# A nanobody against a Clostridium EssD-like protein

Target sequence: MWCGTKKVSVAKSGIKVASELKNGKALTESEIIASSGIGNLKGTKGGAEAAEKVKYGEQYTKVNGKKALKSNVEYVTEEGYKYATDSSGRISTVEGSLDAGKAKRNAYAQRTVGKDNGRLNTDDGGHLIASIFKGSGELDNLVPMDATLNRGDWKTMESSWAKALDNGKTVDVKIEPIYSGTSQRPTSFKVKYKVDNGRWIKETFTN

Starting nanobody (VHH) sequence: EVQLVESGGGVVQPGGSLRLSCVASRIEEPSPLMAWYRQTPGNQRDWLATIELDGSTDYADSVKGRFTVSRDNAKNTVYLQMNSLRPEDTALYYCRDPVYNYWGQGTLVTVSS

Predicted structure:
């Protein structure tokens, strides 16, 4: 059973956990921290606001007439991959347990992600969760990624995960694109992953 | 715990060749995926090549056509044949098991006149 994430949107009474019960459910503090960036994130006063959990399919908006991600939301795919966006509508995290499979690619989305807002002409539209793990081919899973990184070391990492899955192992991942200013192009990626109950392996990729 | 040991590094003139070896020990079976990297001082390790258990390979553009990765699964050994070496190939060369993130200690290749 999935315990829903709660959001708190309160300036006044300090009701950070319970005041967003409209469409959510109470979660334990541990579940909120571990499972998503949404909900009743523990916070002290100081402007920390929980990301709004949206129904999958409702993570989009328009900016200057073009499809974009909503700011400060969390969405979860049917495959269970949990995403969060930052105040600039950029993917700030994705995490989940990998599953082998194939999702449809979207060539237009890959060519256009981050265009006119940080994308380099030589970038790929890189999947954060690869299509071979049922990662979405849409803007909700794409970032501008250096083509050499995407086709080399990043691909090697994904191949290692695929090999672990082929051998009946589990793979849990968390990917954090890191940004500068308001650019849609990450400057780096922080990745951690765990095969079965092994140790967490951490890597940072310069983009 | 798996141990990876590179060997075969040395000093070679431009245009020369070297063959590096990576022997894996304390393993029950050959790794399904092995990779070669190199590192110059002050820089990140650069990916060079990846080889799967069945011999399928991928290469970085910077070495494609000059370097060849191969493996002998019976010996738990992966090789990097480096041809047409250039001064910019001077680096510390590592093999890696990317699945569990095991790294060798590295072997130094110096290309100089």
């Amino acid at each position: 059973m999935w315990c829903g994430t709660k959001k708190v949107s309160v300036a006044k009474s300090g009701i950070k956990v319970a005041s967003e019960l409209k469409n959510g459910k109470a979660l334990t503090e541990s579940e909120i921290i571990a499972s998503s960036g949404i909900g009743n994130l523990k916070g002290t006063k100081g402007g920390a606001e929980a990301a709004e959990k949206v129904k999958y399919g409702e993570q989009y908006t328009k900016v200057n007439g073009k499809k974009a991600l909503k700011s400060n939301v969390e969405y979860v795919t049917e495959e269970g991959y949990k995403y969060a966006t930052d105040s600039s509508g950029r993917i700030s995290t994705v995490e989940g347990s990998l599953d082998a499979g194939k999702a449809k690619r979207n060539a237009y989305a890959q060519r256009t992600v981050g265009k006119d807002n940080g994308r380099l002409n030589t970038d790929d539209g890189g999947h954060l969760i690869a299509s071979i793990f049922k990662g979405s081919g849409e803007l909700d899973n794409l970032v501008p990624m250096d083509a050499t990184l995407n086709r080399g070391d990043w691909k090697t990492m994904e191949s290692s995960w695929a090999k672990a899955l082929d051998n009946g192992k589990t793979v849990d991942v968390k990917i954090e694109p890191i940004y500068s200013g308001t650019s849609q192009r990450p400057t780096s990626f922080k990745v951690k992953y765990k095969v079965d109950n092994g140790r967490w392996i951490k890597e940072t990729f310069t983009n | 715990e798996v141990q990876l040991v590179e060997s075969g590094g040395g000093v070679v003139q431009p245009g020369g060749s070297l063959r590096l070896s990576c022997v894996a020990s304390r393993i029950e079976e050959p790794s399904p995926l092995m990779a070669w990297y190199r590192q110059t001082p002050g820089n990140q390790r650069d990916w060079l090549a990846t080889i799967e258990l069945d011999g399928s390979t991928d290469y970085a553009d910077s070495v494609k056509g000059r370097f060849t990765v191969s493996r002998d699964n019976a010996k738990n050994t992966v090789y990097l044949q480096m041809n047409s070496l250039r001064p910019e190939d001077t680096a510390l060369y590592y093999c890696r098991d990317p699945v569990y993130n095991y790294w060798g200690q590295g072997t130094l290749v110096t290309v100089s006149s």

The target is a type VII secretion system EssD-like domain-containing protein from Clostridium, possibly just one domain of it. Residues are numbered sequentially along each chain, not by an antibody scheme.

The site combines a helical stretch of the target, including Asp153, Thr156, Ser160 and Lys163, with strands carrying Tyr193, Ile201 and Glu203. The binder's CDR1 and CDR2 loops meet the helical part, CDR3 spans both parts, and framework residues add further contacts. All structures and outcomes here are computed rather than measured, so real binding may differ.

## CDR3 and CDR1 across the site

Round 1. The binder's Pro98 rests on target Thr156 and makes a backbone hydrogen bond to target Tyr193. If we introduce P98Y, should we expect the binder to improve?

Result: No, expect a large decline. The variant has no reliable predicted pose. Tyrosine may be too bulky here, and it gives up the ring with which proline restrains the backbone.

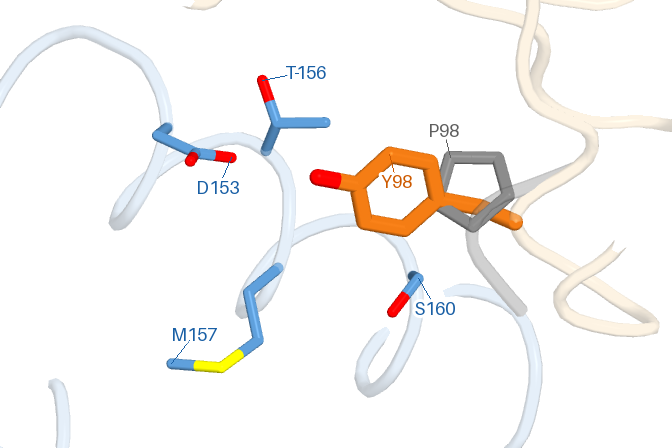
P98Y, with the old side chain in gray, the new one in orange, and target Asp153, Thr156, Met157 and Ser160 in blue. In every panel, a dashed line is a polar contact in that particular model; only those that persist from model to model count as bonds in the text.

Round 2. Leu33, in the binder's CDR1, lies against target Ser159 and Ser160. In your view, is L33F predicted to make the binder stick better?

Result: No, predicted binding is far worse, and the binder's placement becomes uncertain. A rigid aromatic ring may not fit so close to the helix.

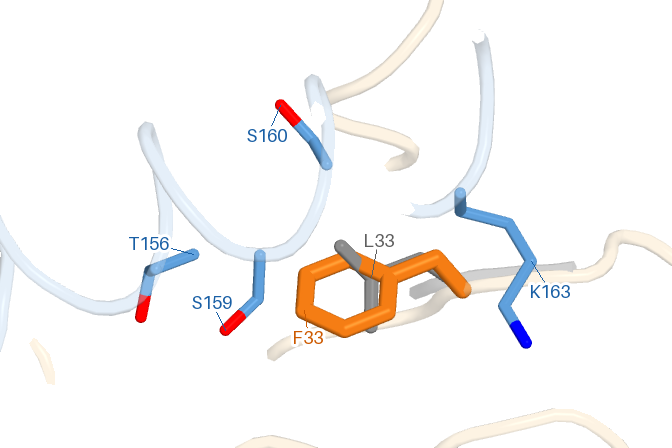
L33F beside target Thr156, Ser159, Ser160 and Lys163.

Round 3. Does P98N strengthen predicted binding, with a small amide replacing the binder proline that meets target Thr156 and Tyr193?

Result: No, predicted binding gets much weaker, and no new contacts can be trusted. Asparagine is much smaller than tyrosine, so bulk alone seems an unlikely explanation for both losses.

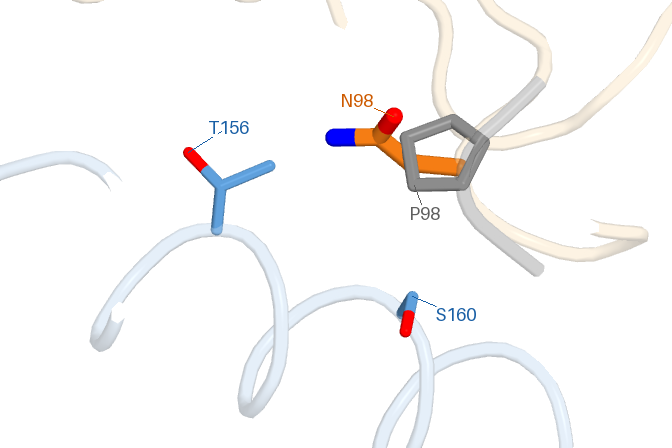
P98N near target Thr156 and Ser160.

Round 4. Arg96, in the binder's CDR3, forms a salt bridge with target Glu203. Should we expect an improvement from R96N?

Result: No, expect a steep decline. No dependable pose emerges. Asparagine is short and neutral, so the lost charge pair is a likely cause.

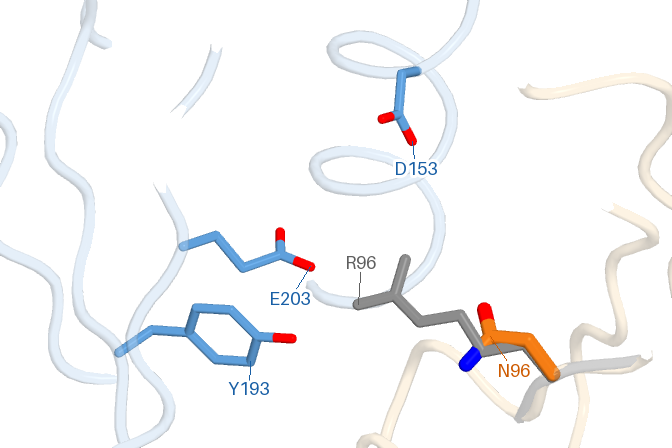
R96N with target Asp153, Tyr193 and Glu203.

Round 5. Asn101, also in the binder's CDR3, sits against target Ile201. Would you expect N101L to make the binder stick better?

Result: No, modelled binding is far worse, with no settled arrangement of the two chains. Leucine looks like a natural partner for isoleucine, but this position may need a small polar group.

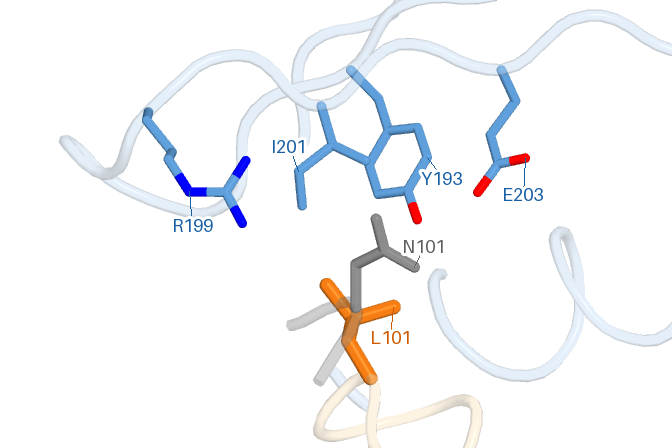
N101L among target Tyr193, Arg199, Ile201 and Glu203.

## Around target Thr156 and Glu203

Round 6. Thr50, in the binder's CDR2, hydrogen-bonds to target Thr156. Does T50S strengthen the computed binding?

Result: No, computed binding gets weaker, and the pose is uncertain. Serine keeps the hydroxyl and drops the methyl group, which suggests that threonine's branched shape matters.

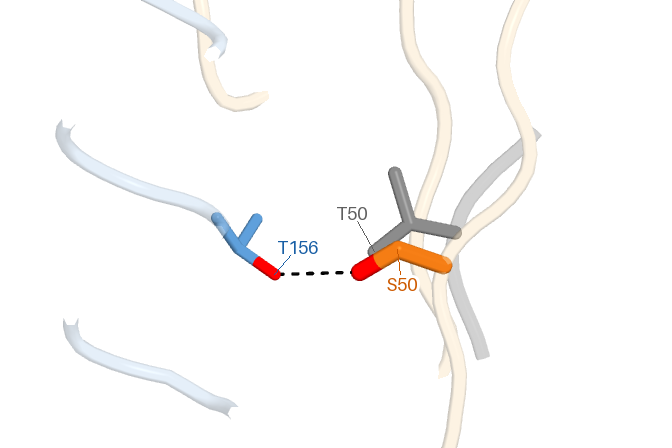
T50S next to target Thr156.

Round 7. R96A cuts the binder's salt-bridge partner for target Glu203 down to a methyl group. Should we expect this swap to help?

Result: No, expect a large decline. The binder cannot be placed reliably. Alanine probably leaves a gap as well as an unpaired target glutamate.

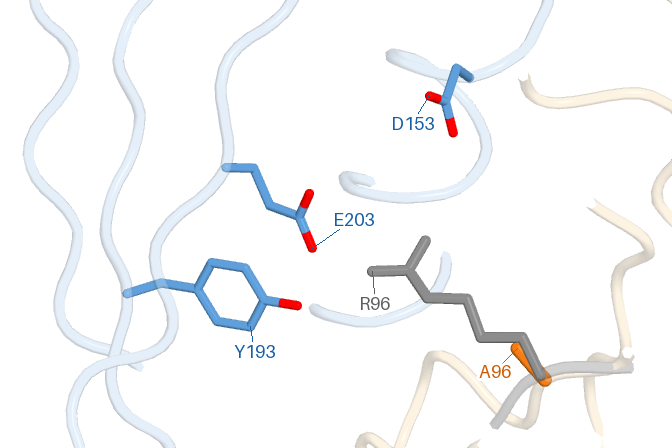
R96A near target Asp153, Tyr193 and Glu203.

Round 8. R96Y puts a large ring with a hydroxyl where the binder's arginine pairs with target Glu203. Do you think it is predicted to stick better?

Result: No, predicted binding is far worse, and the tyrosine's contacts remain unknown. Size and hydrogen-bonding ability apparently cannot stand in for a positive charge on a long, flexible side chain.

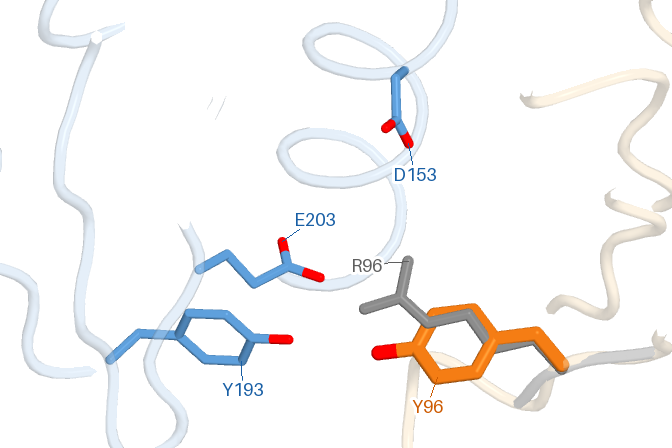
R96Y alongside target Asp153, Tyr193 and Glu203.

Round 9. Does P98Q strengthen modelled binding, by placing a longer polar side chain where the binder's proline touches target Thr156 and Tyr193?

Result: No, modelled binding gets much weaker, without a convincing pose. Glutamine offers reach and hydrogen bonds, but probably cannot hold CDR3 in shape as proline does.

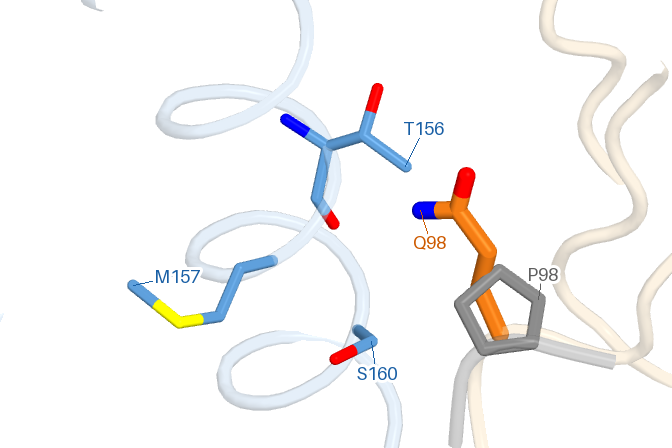
P98Q beside target Thr156, Met157 and Ser160.

Round 10. The binder's Leu33 presents a nonpolar surface to target Ser159 and Ser160. If we introduce L33K, should we expect an improvement?

Result: No, expect a sharp decline. The complex is too uncertain to read contacts from. Burying a charge is costly, and nearby target Lys163 may also repel the new lysine.

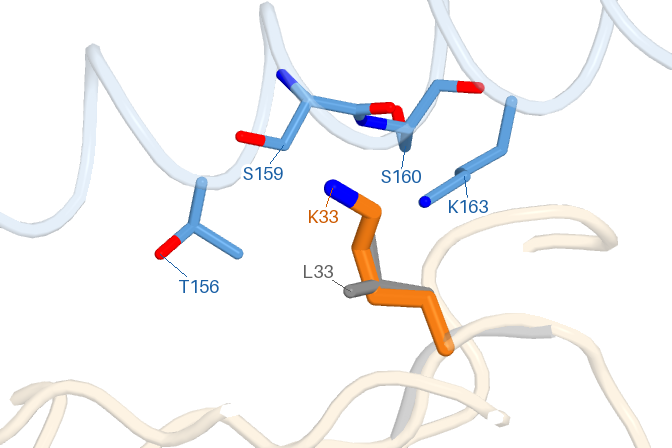
L33K with target Thr156, Ser159, Ser160 and Lys163.

Round 11. P98L keeps the binder nonpolar where proline meets target Thr156 and bonds through its backbone to target Tyr193. Would you predict a tighter hold?

Result: No, computed binding is far worse, and the pose is again unresolved. Aromatic, polar and aliphatic replacements all lose, pointing to proline's compact, constrained shape. The starting nanobody remains the best design so far.

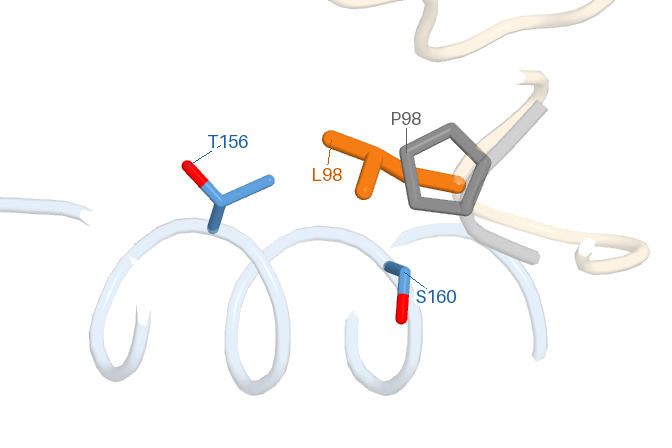
P98L near target Thr156 and Ser160.

## The helix face at target Ser160

Round 12. L33I exchanges the binder leucine lying on target Ser159 and Ser160 for its isomer. Does this strengthen predicted binding?

Result: Yes, predicted binding is much stronger, and the swap is carried forward. Binder Ile33 still touches both serines, while binder Pro98 gains contact with target Ser160. Branching closer to the backbone may let the loops sit more snugly on the helix, without the bulk of phenylalanine or the charge of lysine.

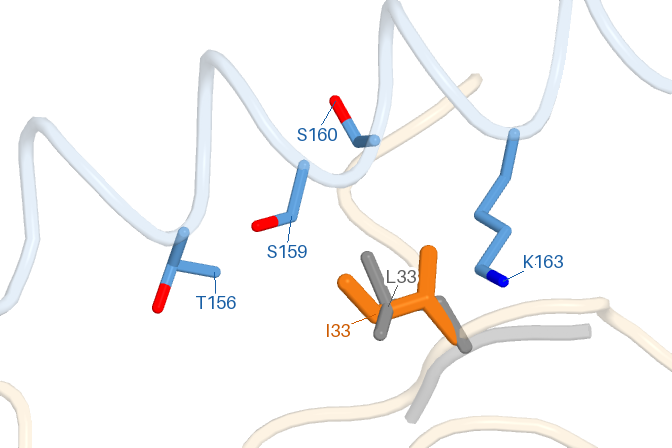
L33I beside target Thr156, Ser159, Ser160 and Lys163.

Round 13. Val99, in the binder's CDR3, leans on target Ser160. If we add V99I to the best design so far, should we expect it to improve?

Result: Yes, an improvement is expected, and Ile99 is kept along with Ile33. The binder shifts on the target. Its Ile99 retains the Ser160 contact and gains a backbone hydrogen bond to target Tyr193, while its Ile33 now reaches target Lys163. The extra carbon may help by changing how the binder is seated, since the side chain itself cannot form hydrogen bonds.

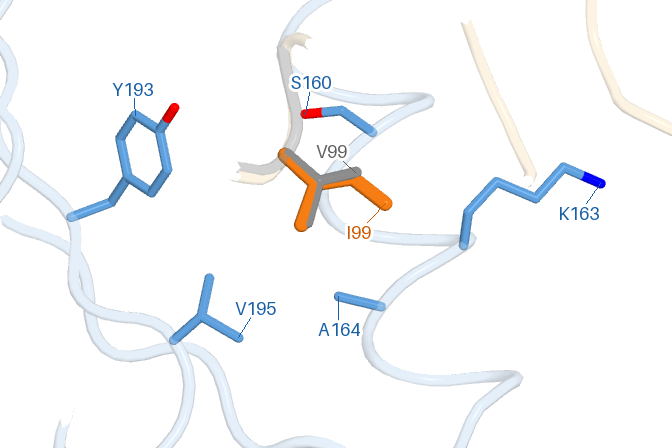
V99I among target Ser160, Lys163, Ala164, Tyr193 and Val195.

## The target's helical lysines and neighboring strands

Round 14. In the binder, Ile33 touches target Ser159, Ser160 and Lys163, Glu52 lies against that lysine and forms a salt bridge with it, and Arg96 pairs with target Glu203. In your view, are I33H, E52L and R96F together predicted to make the binder stick better?

Result: No, predicted binding is far worse than for the best design so far, and the swaps are dropped. No trustworthy pose remains. Removing the charge pairs while putting a polar ring against the helix could explain this, though no single swap can be blamed.

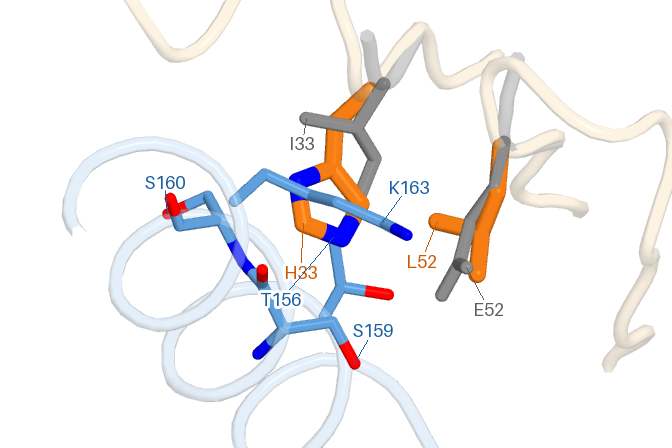
I33H and E52L with target Thr156, Ser159, Ser160 and Lys163.

Round 15. The binder's Ser31, in CDR1, makes no consistent contact with the target. Its Thr50 touches and hydrogen-bonds to target Thr156, and its Asn101 rests on target Ile201. Do S31A, T50V and N101D together strengthen modelled binding?

Result: Yes, modelled binding is stronger, and all three join the best design so far. Binder Ala31 still has no lasting contact, Val50 touches target Thr156 without the hydrogen bond, and Asp101 stays on target Ile201. As the pose adjusts, binder Ile99 gains contact with target Lys163 and Ala164 but loses its backbone hydrogen bond to Tyr193.

Valine preserves the branched shape that serine lacks, so packing may matter more than the hydroxyl at binder position 50. Aspartate keeps asparagine's size and might suit nearby positive residues such as target Arg199, although no salt bridge is seen. The gain cannot be assigned to any one swap.

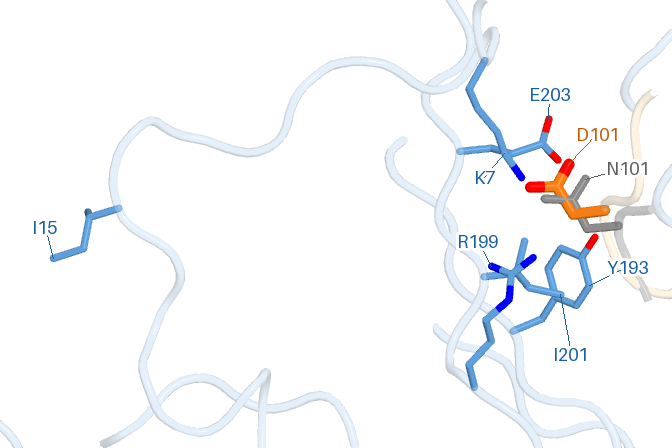
N101D with target residues including Lys7, Tyr193, Arg199, Ile201 and Glu203.

Round 16. The binder's Pro32, in CDR1, touches target Lys163. Its Ile99 covers target Ser160, Lys163 and Ala164, and its Asp101 meets target Ile201. If we introduce P32G, I99D and D101Y, should we expect an improvement?

Result: No, expect a large decline, and none of the swaps is kept. The prediction does not settle on a binding mode. Glycine may loosen CDR1, aspartate may bury a charge where isoleucine fits, and tyrosine may crowd the strand, but these effects cannot be separated.

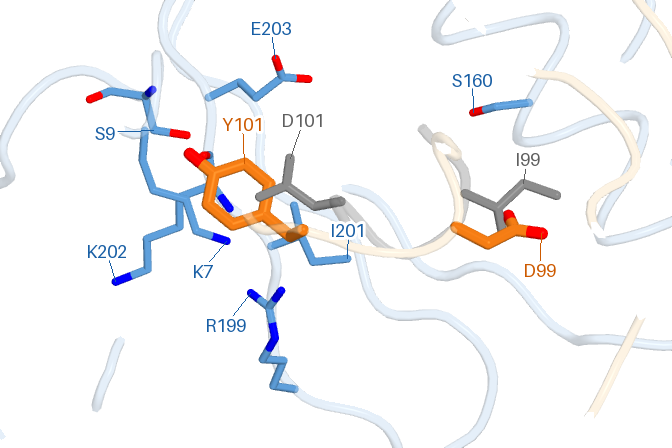
I99D and D101Y with target residues including Ser160, Arg199, Ile201 and Glu203.

Round 17. Asp58, in the binder's CDR2, forms a salt bridge with target Lys155. Would you expect D58S to make the binder stick better?

Result: No, predicted binding stays roughly where it is, and Asp58 is retained. Binder Ser58 loses the salt bridge and only grazes target Arg151. This charge pair seems to contribute little, perhaps because water competes for it.

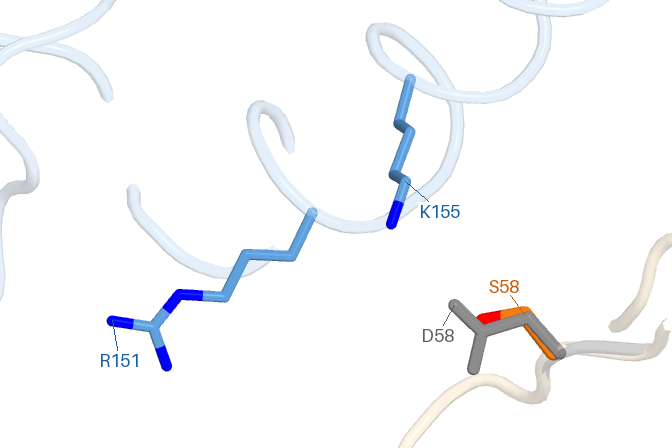
D58S near target Arg151 and Lys155.

## The whole interface

The best design overall carries S31A, L33I, T50V, V99I and N101D. It is predicted to bind far better than the starting nanobody, and its interface is modelled with confidence.

Final sequence: EVQLVESGGGVVQPGGSLRLSCVASRIEEPAPIMAWYRQTPGNQRDWLAVIELDGSTDYADSVKGRFTVSRDNAKNTVYLQMNSLRPEDTALYYCRDPIYDYWGQGTLVTVSS

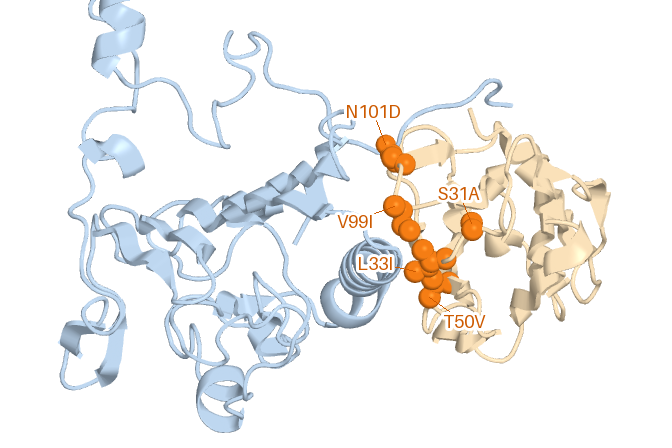
The final complex, with the target in pale blue, the binder in pale orange, and side chains that differ from the start as orange spheres.

Against the target's helix, the predictions favor nonpolar side chains that branch near the backbone. The clearest case is binder Ile33 on target Ser159, Ser160 and Lys163, followed by binder Ile99 on target Ser160, Lys163 and Ala164. At binder position 50, facing target Thr156, threonine or valine appears suitable, though valine is tested only in combination.

In CDR3, they favor keeping Pro98 against target Thr156, Ser160 and Tyr193, Arg96 paired with target Glu203, and a small polar residue, asparagine or aspartate, at position 101 beside target Ile201. Salt bridges appear unequal in value: every replacement of binder Arg96 is costly, whereas binder Asp58 can become serine with little predicted change.

Other contacts in the final model are never tested alone. Binder Pro32 and Glu52 meet target Lys163, and binder Tyr100 lies on target Val195. From the binder's framework, Tyr37 hydrogen-bonds to target Asp153, Trp47 to target Thr156, and Gln44 to target Thr206.

The predictions argue against replacing the binder's Pro98 or Arg96, and against phenylalanine or lysine at position 33, serine at 50 and leucine at 101. They favor small adjustments of shape that preserve the CDR3 proline and its neighboring charge pair.